Biochemist: A tryptophan sits at the end of a helix in this site, among leucines and a phenylalanine. What protein are we looking at?

Structural biologist: TsaB from a Poribacteria bacterium, the dimerization subunit of the tRNA threonylcarbamoyltransferase complex. The structures and outcomes here are all computed, so they predict binding without measuring it.

Biochemist: The target sequence is: MRVVALDTSARMGGVALQDGDHLLIDATVEMERKHSERLLPTLAWAMETVGWCGASVGLVAVTHGPGAFTGVRAGVTVAKTLAFGWGVDVVAFSTMDAIAHGHRHARRPLHVLFDARKQQVYSARYTPSAGGGRLVRMGDIACCLPDEALRDHAPDTLYVGDGSEAYRHVIEAKGGEIADGPAGLCRPGHVAALAARHVSDAASALPEAHALAPLYVRRPEAEVRADGADGR

The starting binder, a nanobody, is: QVQLVESGGGLVQAGGSLRLSCAASGFSSDILLMAWYRQAPGKEREWVAAILVLDDDTKYADSVKGRFTISRDNAKNTVYLQMNSLKPEDTAVYYCYVVSDREYWGQGTQVTVSA

The predicted pose of the binder on its target:
């Protein structure tokens, strides 16, 4: 199955094209305030380069956050529109789960921090699975103060995301290590990989796959935006 | 500022043809999709036809397949709906719909098909 994967949740974003297990393109471009202007030309270039047409695409995948509000909206709008126009399903993934997938072979805890403005962060913690090759999210994605996010710092934790840059001194004082540069990015290729696994796992295929309708379809419930919803 | 200017509506006998146009201007972001919706009296607005700007791929509602053709002019940012073999059931207000950074709607143009 041919997957078109999109990410515009942060300053860097872009597209990936994957056919089954074969990643063909993973293109990351600076998007800052230009998500709407840069996403579609990047996709057009990618599809032309590999000789894909819309009729050959089987699935559209996108990150739906957390992240920059206008960037997430642009990516979701493009994904829904392409899925509608090509007559295919759209699936959505957490930005943080996509970043964690890039670190899936780590033998140490991972802590994803994104700057949420107003001196807050989006925070998600991950631990290696017993069998390896996967990180398991420990609880819901939170929006909280940096001090609260760092309160339960685990030994040997690797930190990623632009929130870890903003609070580098605090993290390093607690003995945390920060993965910077490309290692800290949400990569469209990881979104494509999550989508390919989603296709293989029929038990997990239900939630967002039903968002095939025109742009007026109700948004899926925000499993990825588990904003500390204690009461539900 | 974004503007969508629709034209080409009117009264036509069953079996006749009309061509709708929608000129899009004032977009700061790339246009992703251009489409037509329609709303008959007492009915909900329904999708009719769409064209993706990325690859010019087209899609049609089952009720209009083979009778309607959507196309666009890249140089003028204009979308067209050629409506052939019109039926009284096609009587509606037809709306231009454009997606870029968000969705935009035209004010609509009346199409009336007399029996």
């Amino acid at each position: 199955m041919r997957v078109v994967a999109l990410d515009t949740s942060a300053r860097m974003g872009g597209v990936a094209l994957q056919d089954g297990d074969h990643l063909l393109i993973d293109a990351t471009v600076e998007m800052e305030r230009k998500h709407s202007e840069r996403l579609l030309p990047t996709l057009a270039w990618a599809m032309e380069t590999v000789g894909w047409c819309g009729a050959s695409v089987g699935l559209v995948a996108v990150t739906h956050g957390p992240g920059a509000f206008t960037g997430v909206r642009a990516g979701v709008t493009v994904a829904k529109t392409l899925a509608f126009g090509w007559g295919v399903d759209v699936v959505a993934f957490s930005t943080m789960d996509a970043i964690a997938h890039g670190h899936r072979h780590a033998r140490r805890p991972l802590h994803v921090l994104f700057d949420a403005r107003k001196q807050q962060v989006y925070s998600a913690r991950y631990t290696p699975s017993a069998g390896g090759g996967r990180l398991v999210r420990m609880g819901d994605i939170a929006c909280c103060l940096p001090d609260e996010a760092l309160r339960d710092h685990a030994p040997d934790t690797l930190y990623v995301g632009d929130g870890s840059e903003a609070y580098r001194h605090v993290i390093e004082a607690k003995g945390g290590e920060i993965a910077d540069g490309p290692a800290g990015l949400c990569r469209p290729g990881h979104v494509a990989a999550l989508a390919a696994r989603h296709v293989s796992d029929a038990a997990s295929a239900l939630p967002e796959a039903h968002a095939l309708a025109p742009l007026y379809v109700r948004r899926p419930e925000a499993e990825v935006r588990a904003d500390g919803a204690d009461g539900r | 500022q974004v503007q969508l200017v629709e034209s080409g509506g009117g009264l036509v006998q069953a079996g006749g043809s009309l061509r709708l146009s929608c000129a899009a201007s004032g977009f700061s972001s790339d246009i992703l999709l251009m489409a037509w919706y329609r709303q008959a009296p007492g009915k909900e607005r329904e999708w009719v036809a769409a064209i993706l700007v990325l690859d010019d791929d087209t899609k049609y509602a089952d009720s209009v397949k083979g009778r309607f053709t959507i196309s666009r002019d890249n140089a003028k940012n204009t979308v067209y709906l050629q409506m052939n073999s019109l039926k009284p059931e096609d009587t509606a207000v037809y709306y231009c719909y454009v997606v870029s950074d968000r969705e935009y709607w035209g004010q609509g143009t009346q199409v009336t098909v007399s029996a």

Numbering is sequential along each chain, with no antibody scheme. How do they meet?

Structural biologist: The binder's CDR1 residues L32 and L33 rest on the target's helices around T81, and its framework W47 leans on target F84. In CDR2, L52 and L54 pack against the tryptophan, target W86, while D55 hydrogen-bonds to it and to the backbone of target G54.

Biochemist: The first step is D30I+K59L. Would that make predicted binding worse or better?

Structural biologist: Much worse, with no reliable pose. Originally, D30 in CDR1 grazes target E37 and P41, and K59 in CDR2 grazes target F84, G85 and G87. Both changes replace a charge with a hydrocarbon, but such faint contacts don't explain the loss. We keep the starting design.

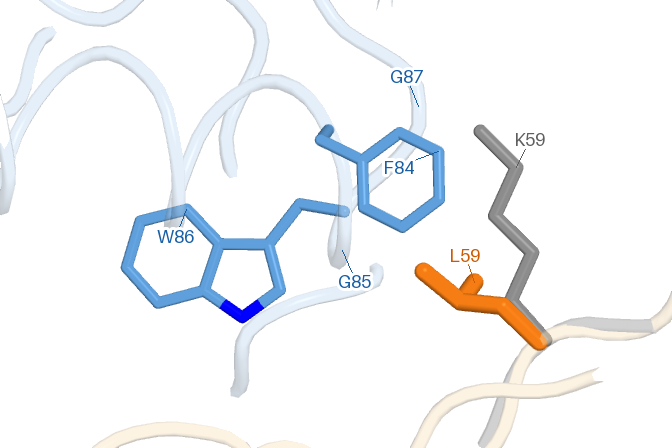
K59L near target F84, G85, W86 and G87, with the variant laid onto the earlier pose, the old side chain gray, the new one orange and the target's residues blue. These views use one predicted model apiece and draw its polar contacts as dashes; the description keeps to bonds found in a majority of the models.

Biochemist: Would the L54F variant be expected to outcompete the starting design?

Structural biologist: Yes, plausibly it would. The leucine packs against target L40, L43, A44 and W86. Phenylalanine keeps those and also reaches M47 and L82, so the larger ring probably fills this hydrophobic pocket more completely. This becomes the best design so far.

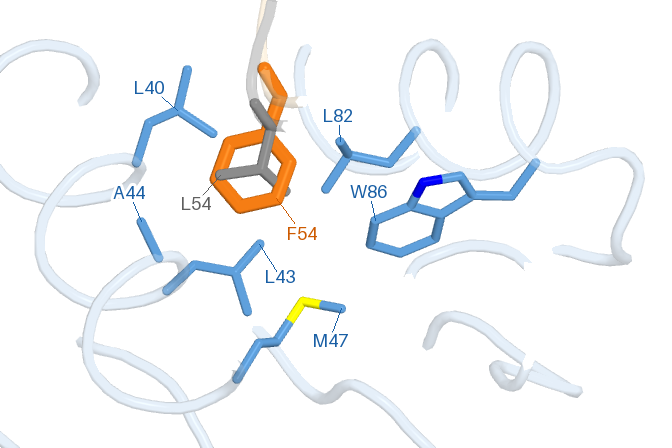
L54F among target L40, L43, A44, M47, L82 and W86.

Biochemist: Is predicted binding stronger or weaker with D30E+F54G?

Structural biologist: Far weaker, and no convincing pose emerges. Binder D30 has no steady contact to lose, whereas glycine at 54 removes the whole ring from the pocket. The emptied pocket is the likelier cause, although the changes come together. Both are dropped.

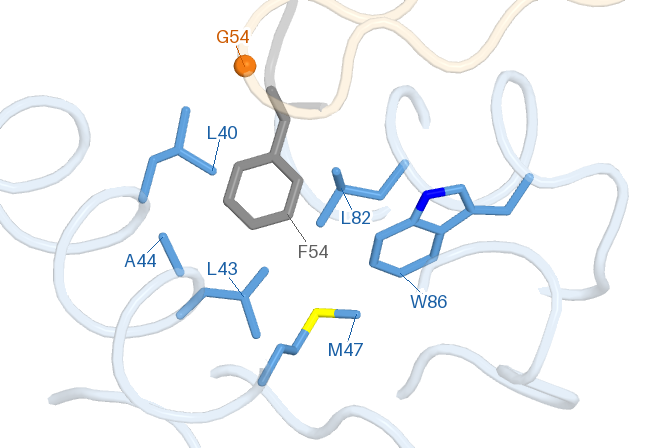
F54G, laid onto the earlier pose, among target L40, L43, A44, M47, L82 and W86.

Biochemist: Does D30P+V99I+R102D strengthen the modelled hold on the target?

Structural biologist: Yes, it does, and the pose shifts. Binder positions 30 and 102 previously have no steady partner. Now P30 packs against target S36, and D102 in CDR3 forms a salt bridge with target R73, which an arginine would tend to repel. I99 only brushes target T77 and T81, as the valine does. The credit can't be divided, and all three go forward.

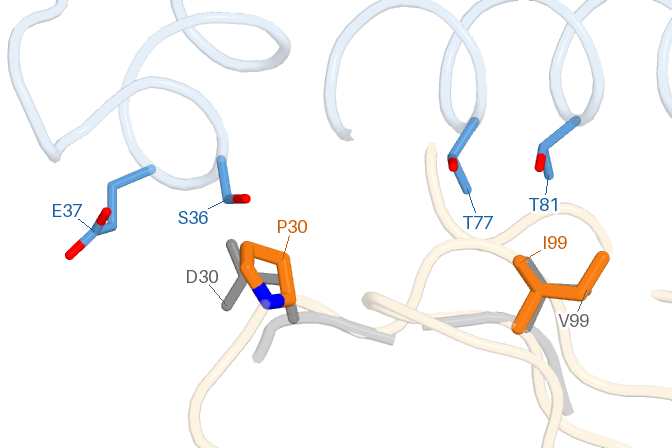
V99I and D30P with target S36, E37, T77 and T81.

Biochemist: Tell me if D57E+E103P compromises predicted binding.

Structural biologist: It doesn't; it strengthens it, and the pose moves again. In CDR2, D57 skims target G85 and W86, and E57 skims only G85. Position 103 in CDR3 has no steady contact either way. Proline might stiffen that loop, but the contacts don't explain the gain. This is now the best design so far.

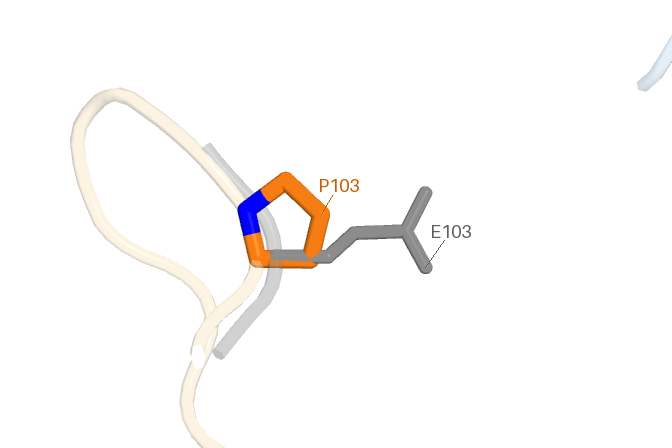
E103P, with no target residue close enough to be drawn.

Biochemist: Hypothetically, would L33I+F54L+D101P make this a worse binder or a better one?

Structural biologist: Far worse in the prediction, which finds no dependable pose. Isoleucine alters the shape of a side chain resting on target T81 and F84, leucine shrinks the pocket residue, and proline constrains CDR3 where D101 brushes target R73 and T77. The starting design holds a pose with L54, so that change may not be the whole story. None is kept.

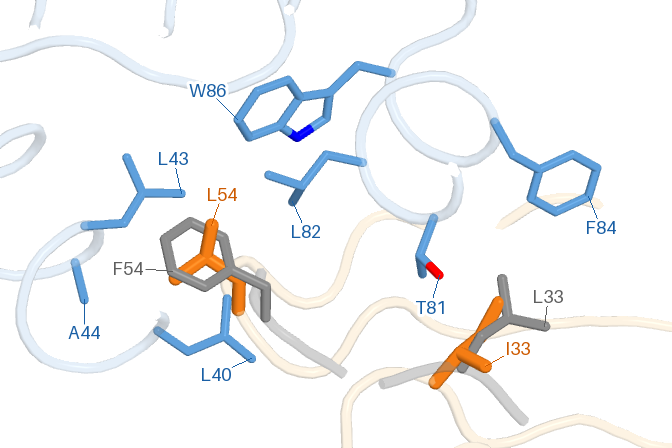
F54L and L33I with target L40, L43, A44, T81, L82, F84 and W86.

Biochemist: Would K59N+S100K be expected to outcompete the best design so far?

Structural biologist: No, it would plausibly lose by a wide margin. By now binder K59 hydrogen-bonds to the backbone of target F84 and packs against G85. The shorter asparagine only grazes that stretch, and binder P30 also loses its packing on target S36. Position 100 just brushes target T77 with either side chain. I suspect the loss of lysine's reach at 59, though it isn't isolated. We keep neither.

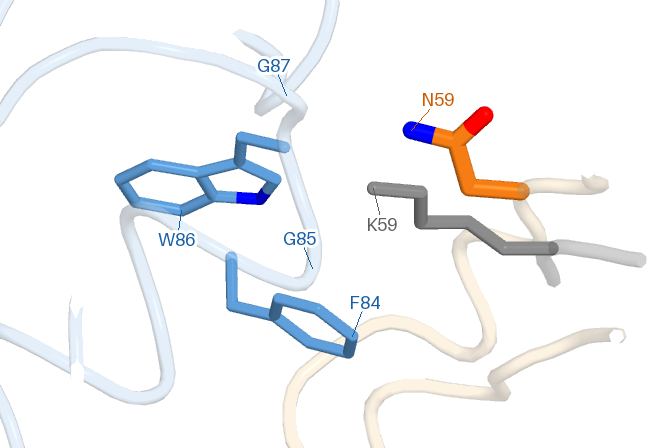
K59N beside target F84, G85, W86 and G87.

Biochemist: Pick the word for predicted binding with F54D+D55N+I99H: stronger or weaker?

Structural biologist: Weaker, greatly so, with no trustworthy pose. Aspartate puts a charge where the ring fills a greasy pocket, which is usually costly. Asparagine neutralizes the binder's hydrogen-bond partner for target W86, and histidine replaces an isoleucine that hardly meets the target. The buried charge is a natural suspect, but any could contribute. All are discarded.

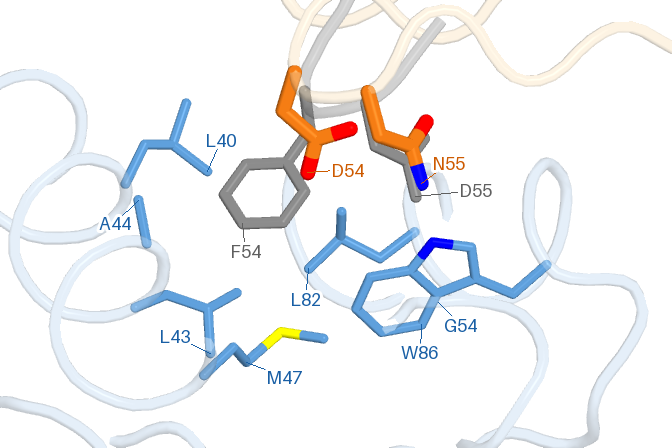
F54D and D55N, laid onto the earlier pose, with target L40, L43, A44, M47, G54, L82 and W86.

Biochemist: Does L32V strengthen the predicted grip?

Structural biologist: No, it gets much weaker. Binder L32 packs against target L40, T77, V78 and T81, while valine keeps L40 and T81 but loses T77 and V78. As this is the only change, the position clearly matters, probably because the side chain needs leucine's length to reach across the helices. Leucine stays.

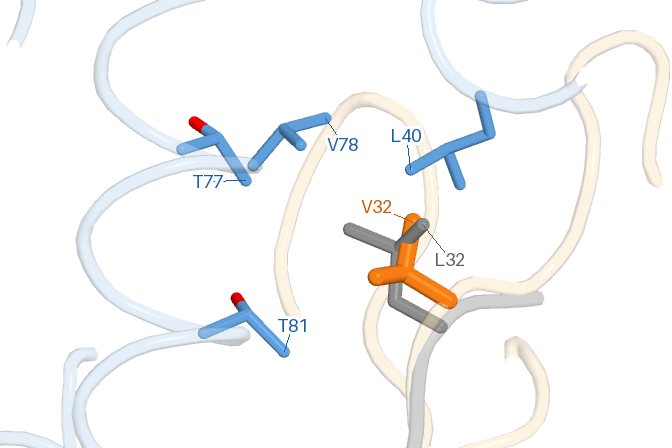
L32V against target L40, T77, V78 and T81.

Biochemist: Is binding expected to be compromised by D55S+K59M?

Structural biologist: Yes, severely, and the model can't settle on a pose. Serine is shorter than the aspartate that bonds to target W86. Methionine has much of lysine's length but lacks the amino group to bond to the backbone of target F84. Both polar links are disturbed at once, so I can't say which matters more. We retain D55 and K59.

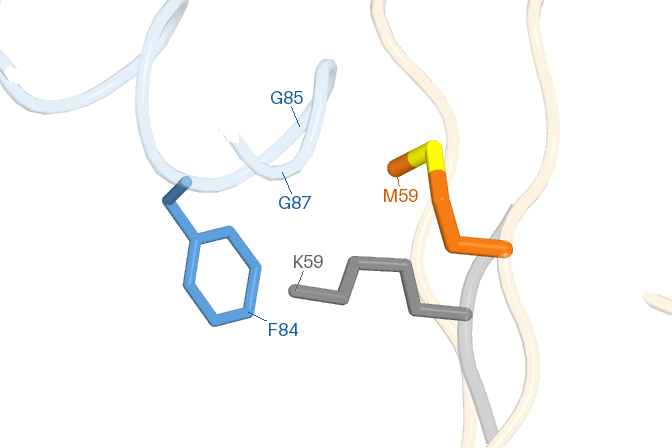
K59M near target F84, G85 and G87.

Biochemist: Would P30I+F54Y make modelled binding worse or better?

Structural biologist: Worse. Binder P30 lies against target S36 and E37, whereas isoleucine lies against E37 and L40. Tyrosine keeps the phenylalanine's pocket contacts and adds a hydrogen bond to the backbone of target A44. Burying a hydroxyl may cost more than that bond repays, or the proline may be missed. The pair is set aside.

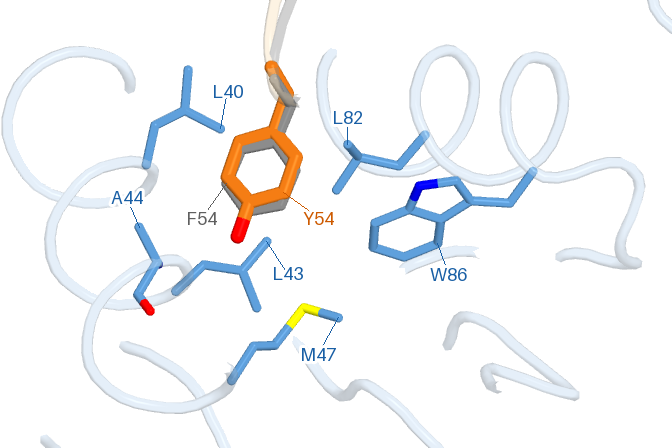
F54Y among target L40, L43, A44, M47, L82 and W86.

Biochemist: Would the P30G+D102G variant be predicted to beat the best design so far?

Structural biologist: No, plausibly it would lose. Glycine at 30 gives up the packing on target S36 and E37, and glycine at 102 gives up the salt bridge to target R73. Both loops may also become floppier. That suggests at least one of these side chains is useful, and both stay as P30 and D102.

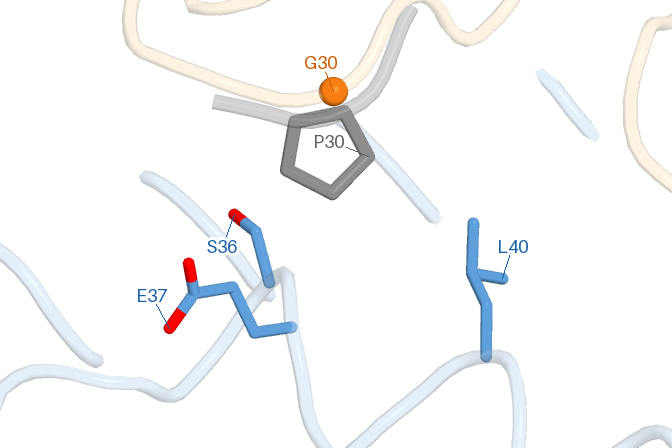
P30G near target S36, E37 and L40.

Biochemist: With L32I+L33N+A50L, is the computed binding stronger or weaker?

Structural biologist: Much weaker. I32 loses target T77, and the polar N33 keeps target T81 but loses F84. In CDR2, L50 packs against F84, which alanine only grazes, yet binder K59 stops packing on target G85. The new contact apparently can't make up for the lost ones, and none of these changes is carried forward.

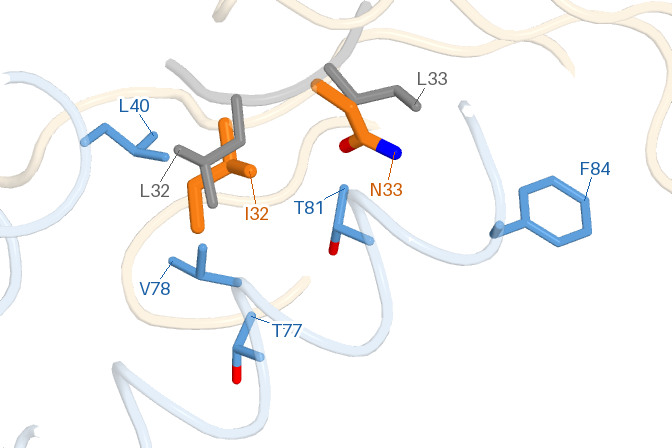
L32I and L33N with target L40, T77, V78, T81 and F84.

Biochemist: Does S28N+E57S tighten the predicted hold?

Structural biologist: Yes, it strengthens it. In CDR1, N28 now brushes target E37, where serine has no steady contact. S57 skims target G85 and W86, while glutamate skims just G85. A small neutral residue may sit more easily there, but contacts this light don't establish a reason. With both changes, this becomes the best design so far.

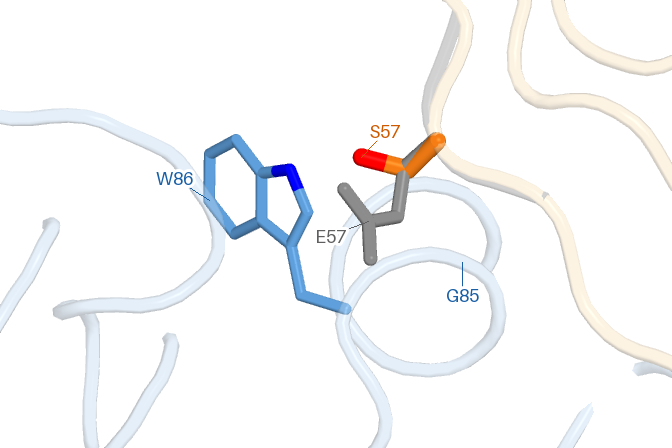
E57S beside target G85 and W86, with the old binder laid onto the new pose.

Biochemist: Tell me whether L32M compromises binding in the model.

Structural biologist: Yes, it does. Methionine keeps target L40, T77 and V78 but loses T81. Elsewhere, binder P30 stops packing on target L40, and binder K59 on target F84. Length alone seems insufficient: leucine's forked tip probably fits in a way that also seats the neighbouring contacts. L32 remains.

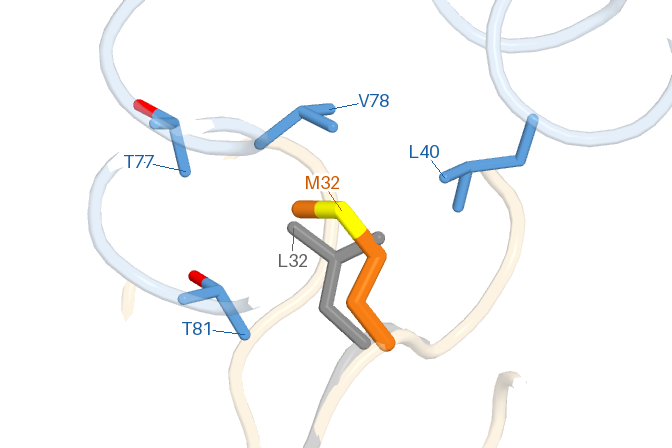
L32M against target L40, T77, V78 and T81.

Biochemist: Would Y97H leave the binder worse or better, as predicted?

Structural biologist: Neither; it comes out about the same. This position at the base of CDR3 has no steady target contact as tyrosine or histidine, which fits the lack of effect. We stay with tyrosine.

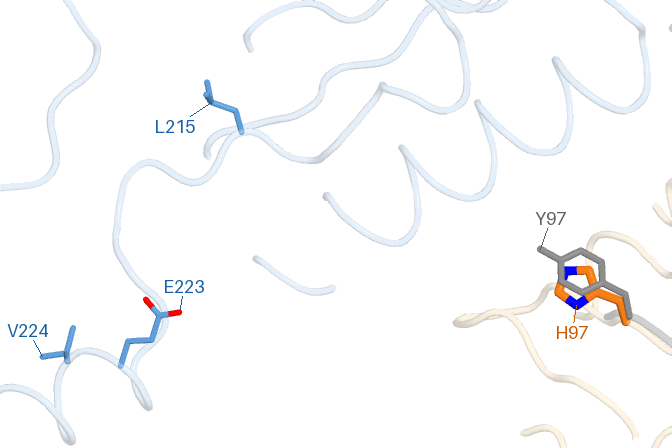
Y97H with target L215, E223 and V224.

Biochemist: Would S57Y+D101W be expected to outcompete the best design so far?

Structural biologist: No, it would probably lose. Both positions go from glancing contact to real packing, Y57 on target G54, A55, G85 and W86, and W101 on target S36, R73 and A74. However, binder P30 loses its packing on target E37 and L40, and binder K59 its packing on target F84. The bulky rings may nudge the binder out of its fit. Neither is kept.

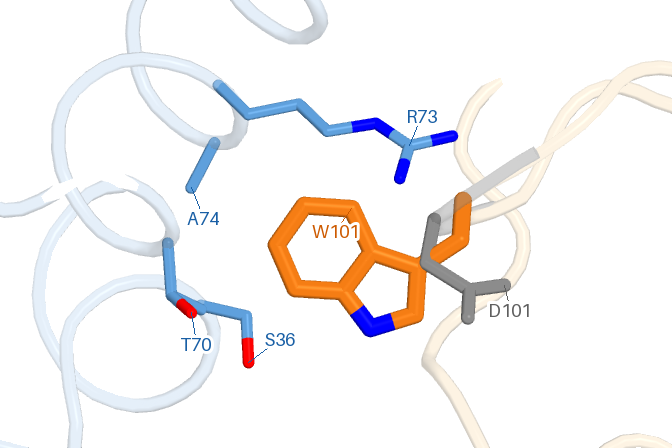
D101W with target S36, T70, R73 and A74.

Biochemist: Which design comes out best overall?

Structural biologist: The one carrying S28N+D30P+L54F+D57S+V99I+R102D+E103P. Its predicted binding is far better than the start's, with a confidently modelled interface. Its sequence is: QVQLVESGGGLVQAGGSLRLSCAASGFNSPILLMAWYRQAPGKEREWVAAILVFDDSTKYADSVKGRFTISRDNAKNTVYLQMNSLKPEDTAVYYCYVISDDPYWGQGTQVTVSA

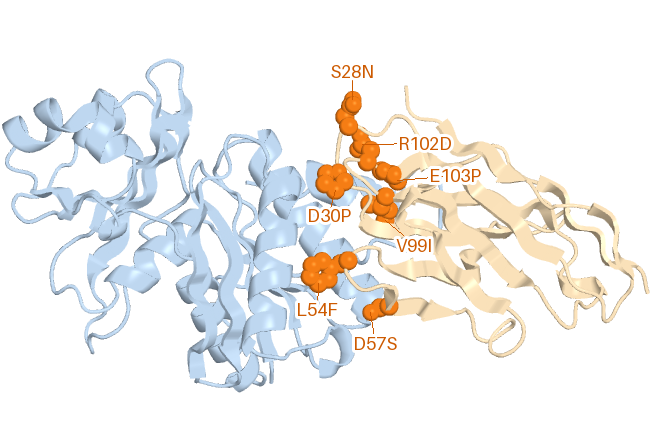
The whole final complex, with the target pale blue, the binder pale orange and the side chains that differ from the start as orange spheres.

Biochemist: So what does this target want from a binder?

Structural biologist: The predictions favor a closely fitted hydrophobic core. Phenylalanine at binder position 54 fills the pocket of target L43, A44, M47, L82 and W86, and leucine at 32 spans target L40, T77, V78 and T81. Single changes support both choices. The binder's L33, W47 and A50 cover target F84, while its L52 lies against target T81, L82, G85 and W86.

Around that core, they favor binder D55 bonding to target W86, binder K59 bonding to the backbone of target F84, and an acid at 102 facing target R73. Binder P30 rests on target S36, E37 and L40, and binder I99 on target L215. The evidence for these is less direct, since none is changed alone.

The predictions argue against valine or methionine at 32 and, from combined changes, against emptying or charging the pocket at 54, replacing K59, or putting large rings at 57 and 101 together. Extra contacts appear to be a poor trade when they unseat the existing ones.